# Side-chain replacements in a minibinder against Gp37

The target is the Gp37 protein from Chryseobacterium sp. 7.

Target sequence: MNYQAVESEIVHQMQANTDLSAIADITVLPEDIAQYKIPVVNGLVTVVFMSETFDKNQSIGPISQHSTATFTISIQSRRLRGPKGVYVISELIKQSLMGFTPTDCGAVSLGDFAYVNYQNDVWEYSLSVACRSLRTQILPHSVDPPLTDQPVYDQPQ

Starting binder sequence: MNLSFPEKRKLANKLMEEGIKKHGDLKEAFDDAYEEMRKMGISSHDAFVALGISFLKYQAFMN

Backbone model:
Amino acid sequence: MNYQAVESEIVHQMQANTDLSAIADITVLPEDIAQYKIPVVNGLVTVVFMSETFDKNQSIGPISQHSTATFTISIQSRRLRGPKGVYVISELIKQSLMGFTPTDCGAVSLGDFAYVNYQNDVWEYSLSVACRSLRTQILPHSVDPPLTDQPVYDQPQ
Amino acid sequence: MNLSFPEKRKLANKLMEEGIKKHGDLKEAFDDAYEEMRKMGISSHDAFVALGISFLKYQAFMN
């Protein structure tokens, strides 16, 4: 899975919901954390890849494994309730992401939505989301047709 | 100690607040908090993610 691309697609899917983007700034967790300096007016939604877990291979021949990738969506706002609060922001996120299909992935499914913290007059909840993908072994190029350029005539006669 | 991610988030918020009181600077607070979480056995990924969300909170809401 291309984790950076999937994070970006999740962010862009949420940004495309104009009701949501009107009440929250939506970002990936930046690698250079110090460059983020724009104060938000309403809420802040942050997306980050957490882990990918692979199923055991059950195919014969080239190795092929399904996986589940999990992303965390942090939801922060000064208000819990009301038209710009965490409850409304989270509902709009769920509406935007449920069934959304990132490139080369299955549809996003919703996981746990849980309270995290209330500190500094900011409420925080997290939403876990997951999508599945398939990884198949890339075989070496030189896997030629069988080496049997010898004719079956070795069975004599 | 096997902290859940919400528990890591609570810890990160606490450590960042302590570091801000000590240093008056978000980056110095972040560096101290990161070191502390690593000493507790929290992975570099989870420590960075947990503290990064706190860092963004302070940048966004606590000018």

All structures and binding effects here are computed predictions, which only experiments could confirm.

## 1. I53L/K57Y

In binder helix 3, I53 rested on target S74, while K57 lay against target Q76 and V122 and hydrogen-bonded to N120. Following I53L/K57Y, the binder was predicted to bind more weakly, so the starting design remained the baseline. Leucine added target T46, and tyrosine bonded to the Q119 backbone but left Q76. Binder Y58 also lost target N120, suggesting that the new ring disturbed its neighbor.

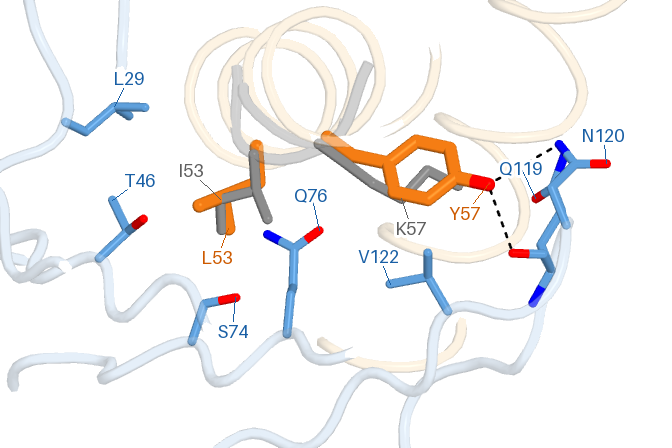
K57Y and I53L near target T46, S74, Q76 and N120, with old side chains gray, new ones orange and target residues blue. Dashes in these pictures mark polar contacts in a single prediction; the description keeps to bonds found in a majority of the models.

## 2. K10E/F61V

Binder K10, in helix 1, grazed target V116 and N117. F61, in helix 3, nestled among target V40, L44, Q76, S77, R78 and V122. On evaluation, this variant was predicted to bind far more weakly than the baseline. No reliable bound arrangement emerged. Valine probably could not fill the ring's pocket, although the charge reversal may have contributed.

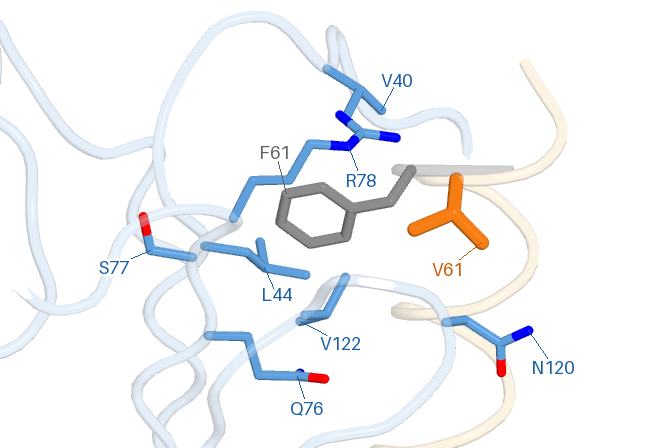
F61V among target V40, L44, Q76, R78 and V122.

## 3. P6S/H45S/V49M/M62N

Binder P6 brushed target V116, and H45 leaned on target M50 while hydrogen-bonding to the F49 backbone. Binder V49 contacted target L29 and V48, and M62 covered target N120. The variant's computed affinity came out far behind the baseline. Methionine kept valine's partners, but neither serine held a stable contact and asparagine only skimmed target R78. Losing the histidine's bond and packing plausibly hurt, though no replacement was isolated.

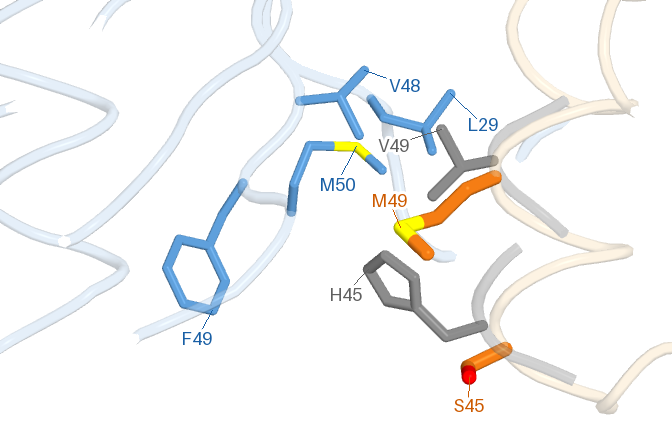
V49M and H45S beside target L29, V48, F49 and M50.

## 4. F5L/F55L

Binder F5 lay over target M50 and T72, and F55 over target I33 and A34. With both replacements made, the binder was expected to grip more loosely than the baseline. The leucines retained only M50 and I33, respectively. New hydrogen bonds formed elsewhere, but apparently did not offset the reduced coverage.

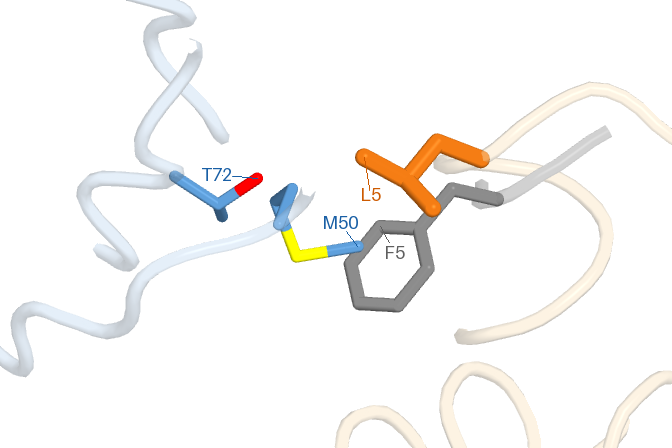
F5L beside target M50 and T72.

## 5. N13A/F48W/K57Y/A60E

Binder N13 lightly met target N117, Q119 and E124, and F48 contacted target L29 and E31. K57 held target Q76, N120 and V122, while A60 sat against target V40, with a hydrogen bond between their backbones. Following these replacements, predicted binding was weaker. Alanine made only glancing contacts and tryptophan found no new partners. Glutamate lost the V40 bond and approached target D25, probably a repulsive pairing. As in step 1, tyrosine at 57 coincided with binder Y58 leaving target N120.

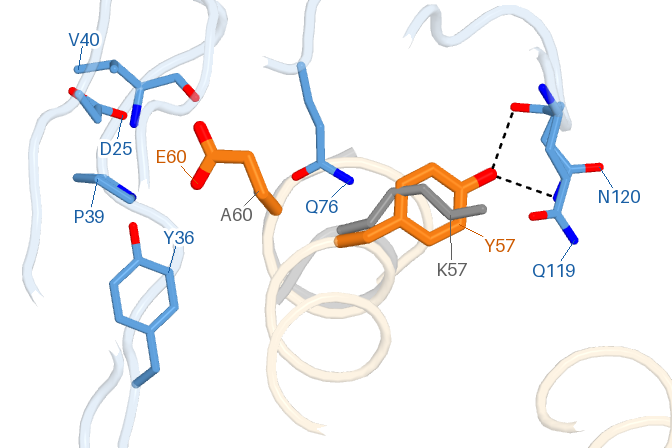
A60E and K57Y near target D25, V40, Q119 and N120.

## 6. Y58H/Q59L

In helix 3, binder Y58 lay against and hydrogen-bonded to target N120. Q59 rested on target Y36 and bonded to its backbone. This variant was predicted to bind more strongly and became the baseline. Histidine hardly reached N120, but leucine settled onto target I33, as did binder F48, and binder N13 bonded to target N117. Burying the nonpolar I33 may have outweighed the lost hydrogen bonds, which have to compete with water.

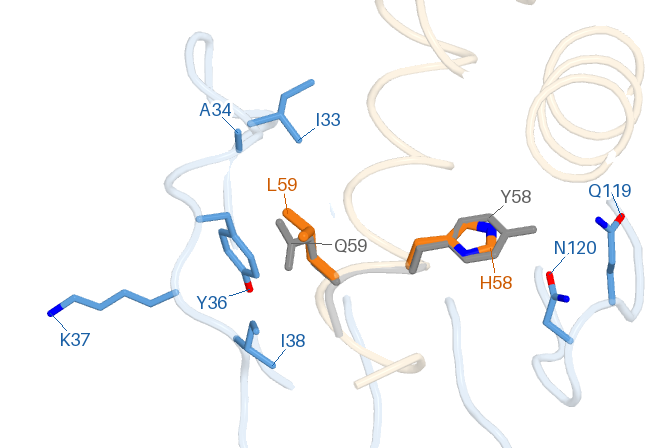
Q59L and Y58H near target I33, Y36 and N120.

## 7. I53L/N63M

Binder I53 contacted target S74, while the terminal N63 had no lasting partner. The computed affinity of I53L/N63M fell behind the baseline. Leucine again added target T46, and methionine only brushed I38. Meanwhile, binder P6 left target A114, and N13 lost bonds to target N117 and Q119. Leucine at 53 had appeared in both this setback and step 1, hinting that isoleucine's shape seated the binder better.

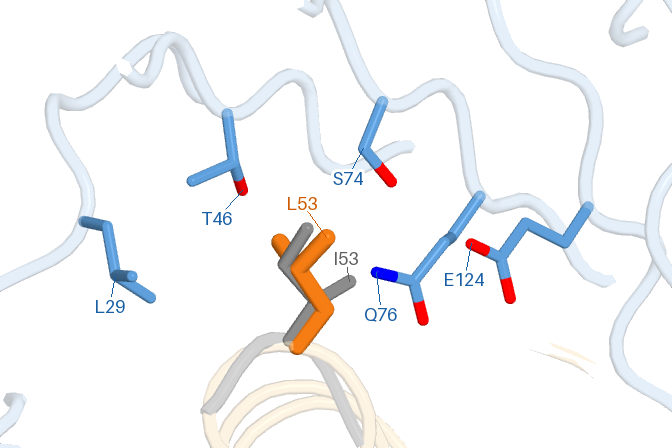
I53L near target T46, S74 and Q76.

## 8. N13K/E17A

In helix 1, binder N13 hydrogen-bonded to target N117, Q119 and E124, and E17 to target N120. Once these replacements were made, the modelled grip was far looser than the baseline's. Lysine lay against N117 and Q119 without bonding, alanine scarcely reached Q119, and binder K57 lost its bond to target N120. Dismantling this polar network was the likely cost.

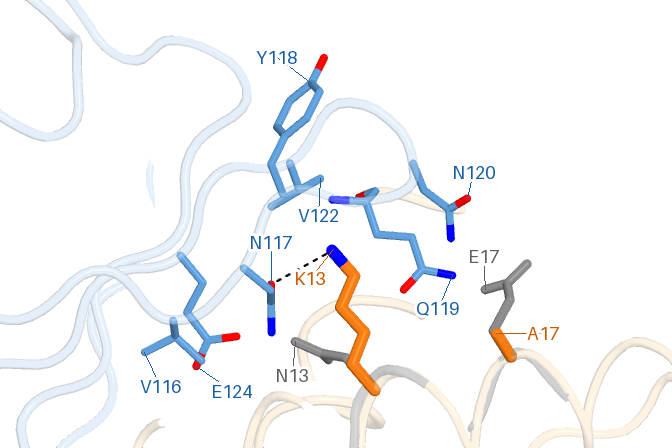
N13K and E17A facing target N117, Q119, N120 and E124.

## 9. L56V/A60Q

Binder L56 sat among target L29, P30, I33, Y36 and T46, while A60 lightly touched target I38, P39 and L44. Following L56V/A60Q, the binder was predicted to bind much more weakly. Glutamine bonded to target D25 and the G43 backbone, but valine, though it reached L44, lost L29, I33 and T46. Binder F48 and L59 also left target I33. A shorter side chain at 56 and a longer one at 60 may together have unseated helix 3.

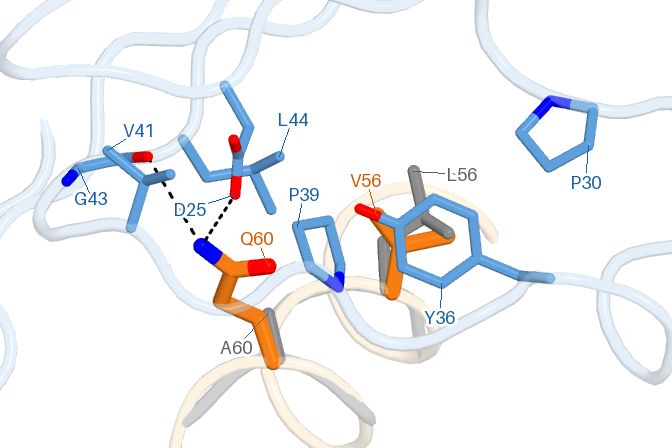
L56V and A60Q near target D25, P30, Y36, G43 and L44.

## 10. E17I/M62Q

Binder E17 hydrogen-bonded to target N120, and M62 lay against that same residue. Evaluation predicted weaker binding than the baseline. Isoleucine rested on target Q119, glutamine's backbone bonded to target R78, and binder K57 switched its bond from target N120 to Q119. Losing these contacts with N120 offered a plausible explanation.

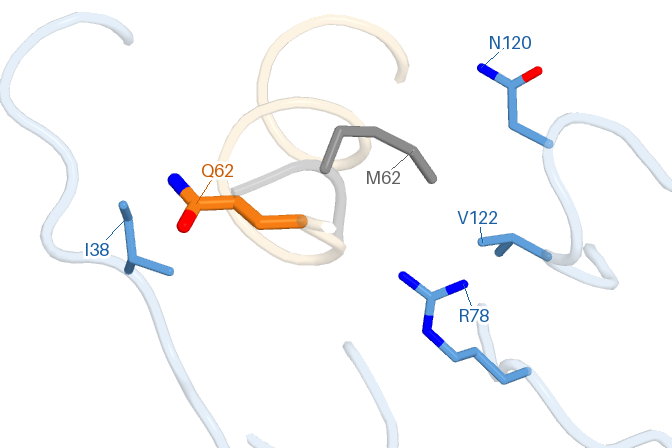
M62Q near target R78 and N120.

## 11. K14F/E17I/L59A/F61W

Binder K14 grazed target Q119, E17 bonded to target N120, L59 covered target I33, and F61 filled the pocket by target L44 and R78. Set against the baseline, predicted affinity came out far behind. Tryptophan added target V40, N42 and a bond to Q76, but phenylalanine at 14 found no stable partner. Isoleucine again gave up N120, and alanine left I33, as did binder F48 and L56. Those losses could have masked any benefit from the larger ring.

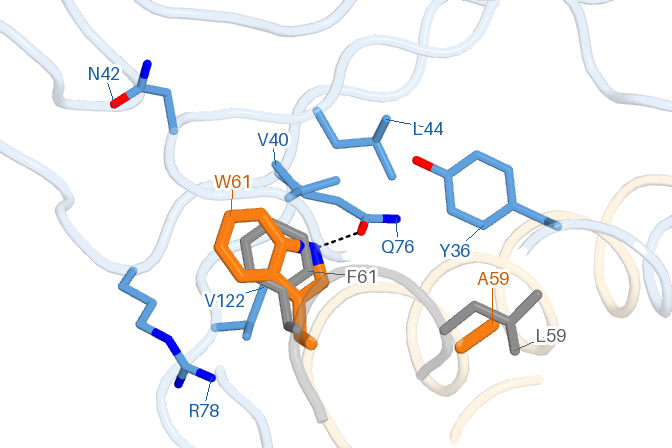
F61W and L59A near target Y36, V40, N42, Q76 and R78.

## 12. F5Q/P6Y

Early in helix 1, binder F5 contacted target M50 and T72, and P6 contacted target A114. With F5Q/P6Y in place, the binder was expected to grip more tightly, and it became the baseline. Glutamine kept M50, while tyrosine spanned A114 and V116. Binder R9 gained a bond to target S126, and V49 reached target M50. Broader coverage of these target strands may have helped, despite binder N13 losing some hydrogen bonds.

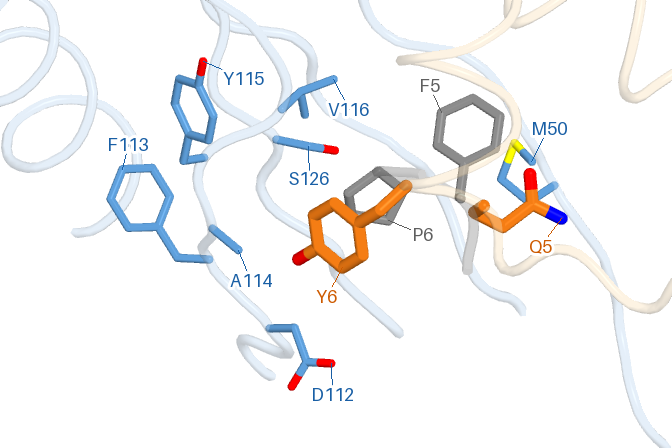
P6Y and F5Q near target M50, A114, V116 and S126.

## 13. Y6P/V49I

Binder Y6 covered target A114 and V116, and V49 sat against target L29, V48 and M50. Following Y6P/V49I, predicted binding was far weaker. Proline only skimmed V116. Isoleucine kept valine's partners, but binder H45 lost its bond to target F49, and the binder's I53 backbone lost one to target Q76. Extra bulk at 49 may have displaced helix 3, although the tyrosine's removal could also have mattered.

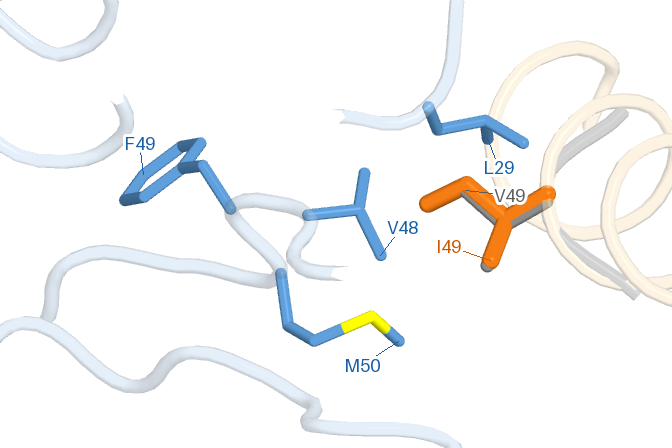
V49I beside target L29, V48, F49 and M50.

## 14. Q5M/Y6P/R9M/M62I

Binder Q5 touched target M50, Y6 covered target A114 and V116, and M62 lay on target N120. R9 rested on target V116, bonded to S126 and formed a salt bridge with E124. This variant was computed to bind more strongly and became the baseline. M5 kept target M50, P6 kept A114, and I62 kept N120, while M9 gave up the salt bridge and lay across V116 and S126. Binder L56, L59 and A60 gained contacts too, so better nonpolar packing probably compensated. Proline's success here cast more suspicion on V49I in step 13.

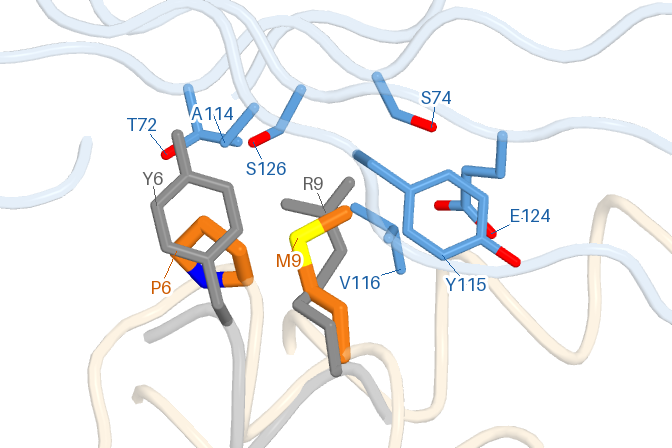
R9M and Y6P near target A114, V116, E124 and S126.

## 15. E17S/V49L

Binder E17 leaned on target Q119 and bonded to N120, while V49 contacted target L29, V48 and M50. The variant's predicted affinity trailed the baseline. Serine bonded to Q119 instead of N120, and leucine kept only V48. Binder N13 regained hydrogen bonds, apparently without making up for those losses.

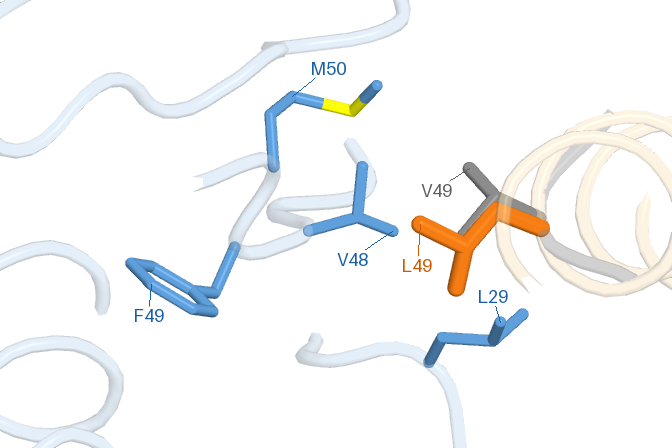
V49L beside target L29, V48 and M50.

## 16. M9E/F55P

Binder M9 lay on target V116 and S126, and F55 on target I33 and A34. Once M9E/F55P was made, the expected grip was far looser than the baseline's. No dependable complex was modelled. Glutamate would put negative charge near target E124, and proline would remove the ring and probably distort helix 3. Either could have been enough.

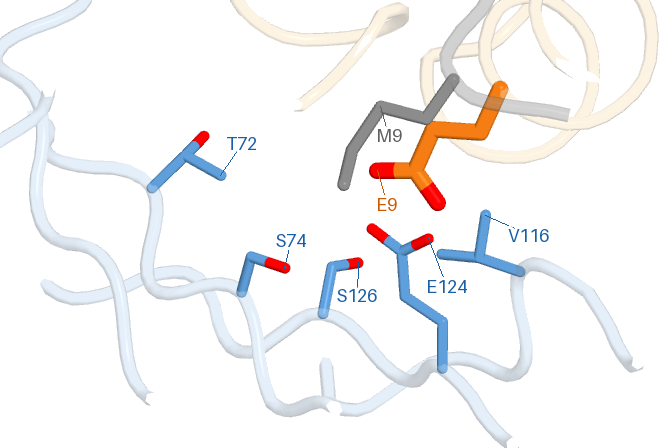
M9E laid onto the earlier design's pose, near target V116, E124 and S126.

## 17. N13Y/F48N

Binder N13 hydrogen-bonded to target E124, and F48 contacted target L29 and I33. Following N13Y/F48N, the binder was predicted to bind more weakly, leaving the baseline unchanged. Tyrosine bonded to target N120, while binder K57 turned from N120 to target N117 and E124. Asparagine at 48 held no stable contact, so lost nonpolar packing was a likely contributor.

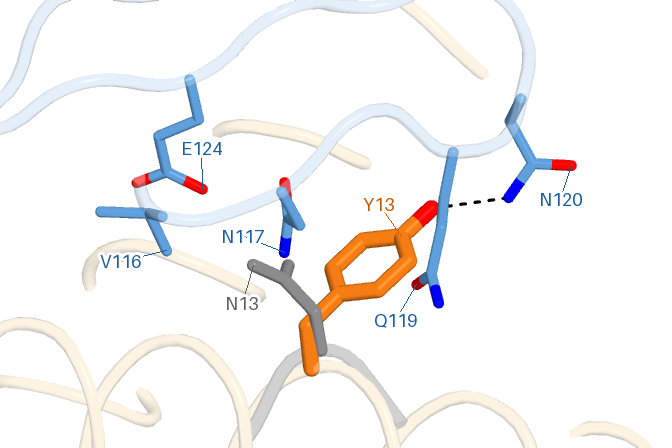
N13Y near target N117, Q119, N120 and E124.

## What the predictions favor against Gp37

The best design came from step 14 and was predicted to bind far more strongly than the start, with a confidently modelled interface. Its net replacements were F5M/R9M/Y58H/Q59L/M62I.

Final binder sequence: MNLSMPEKMKLANKLMEEGIKKHGDLKEAFDDAYEEMRKMGISSHDAFVALGISFLKHLAFIN

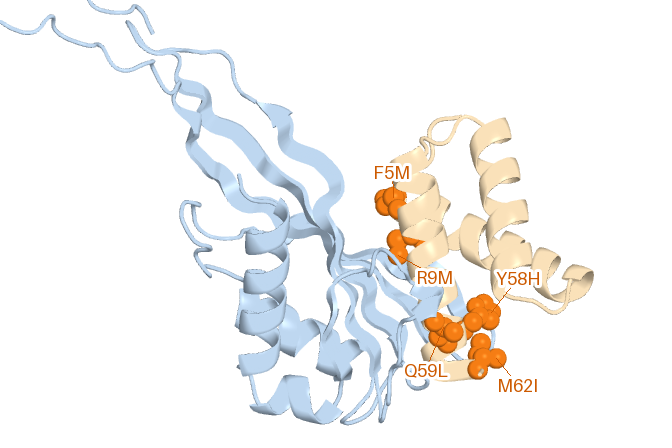
The final complex, with the target pale blue, the binder pale orange and side chains that differ from the start as orange spheres.

Because replacements came in groups, preferences at single positions remain inferences. The predictions favored a largely nonpolar face on binder helix 3: an aromatic ring at 61 for the target's L44/R78 pocket, and F48, F55, L56 and L59 around target I33. Valine at 49, isoleucine at 53 and a small alanine at 60 fared best.

In binder helix 1, methionines at 5 and 9 suited target M50 and V116, with proline or tyrosine at 6 over target A114. The favored polar contacts were binder H45 to the target F49 backbone, N13 to target E124, and E17 and K57 to target N120, which binder I62 also covered.

The predictions argued against shrinking the nonpolar anchors, enlarging binder positions 49 or 60, putting proline within helix 3, or placing acidic side chains near target D25 or E124. New hydrogen bonds rarely appeared to repay lost packing.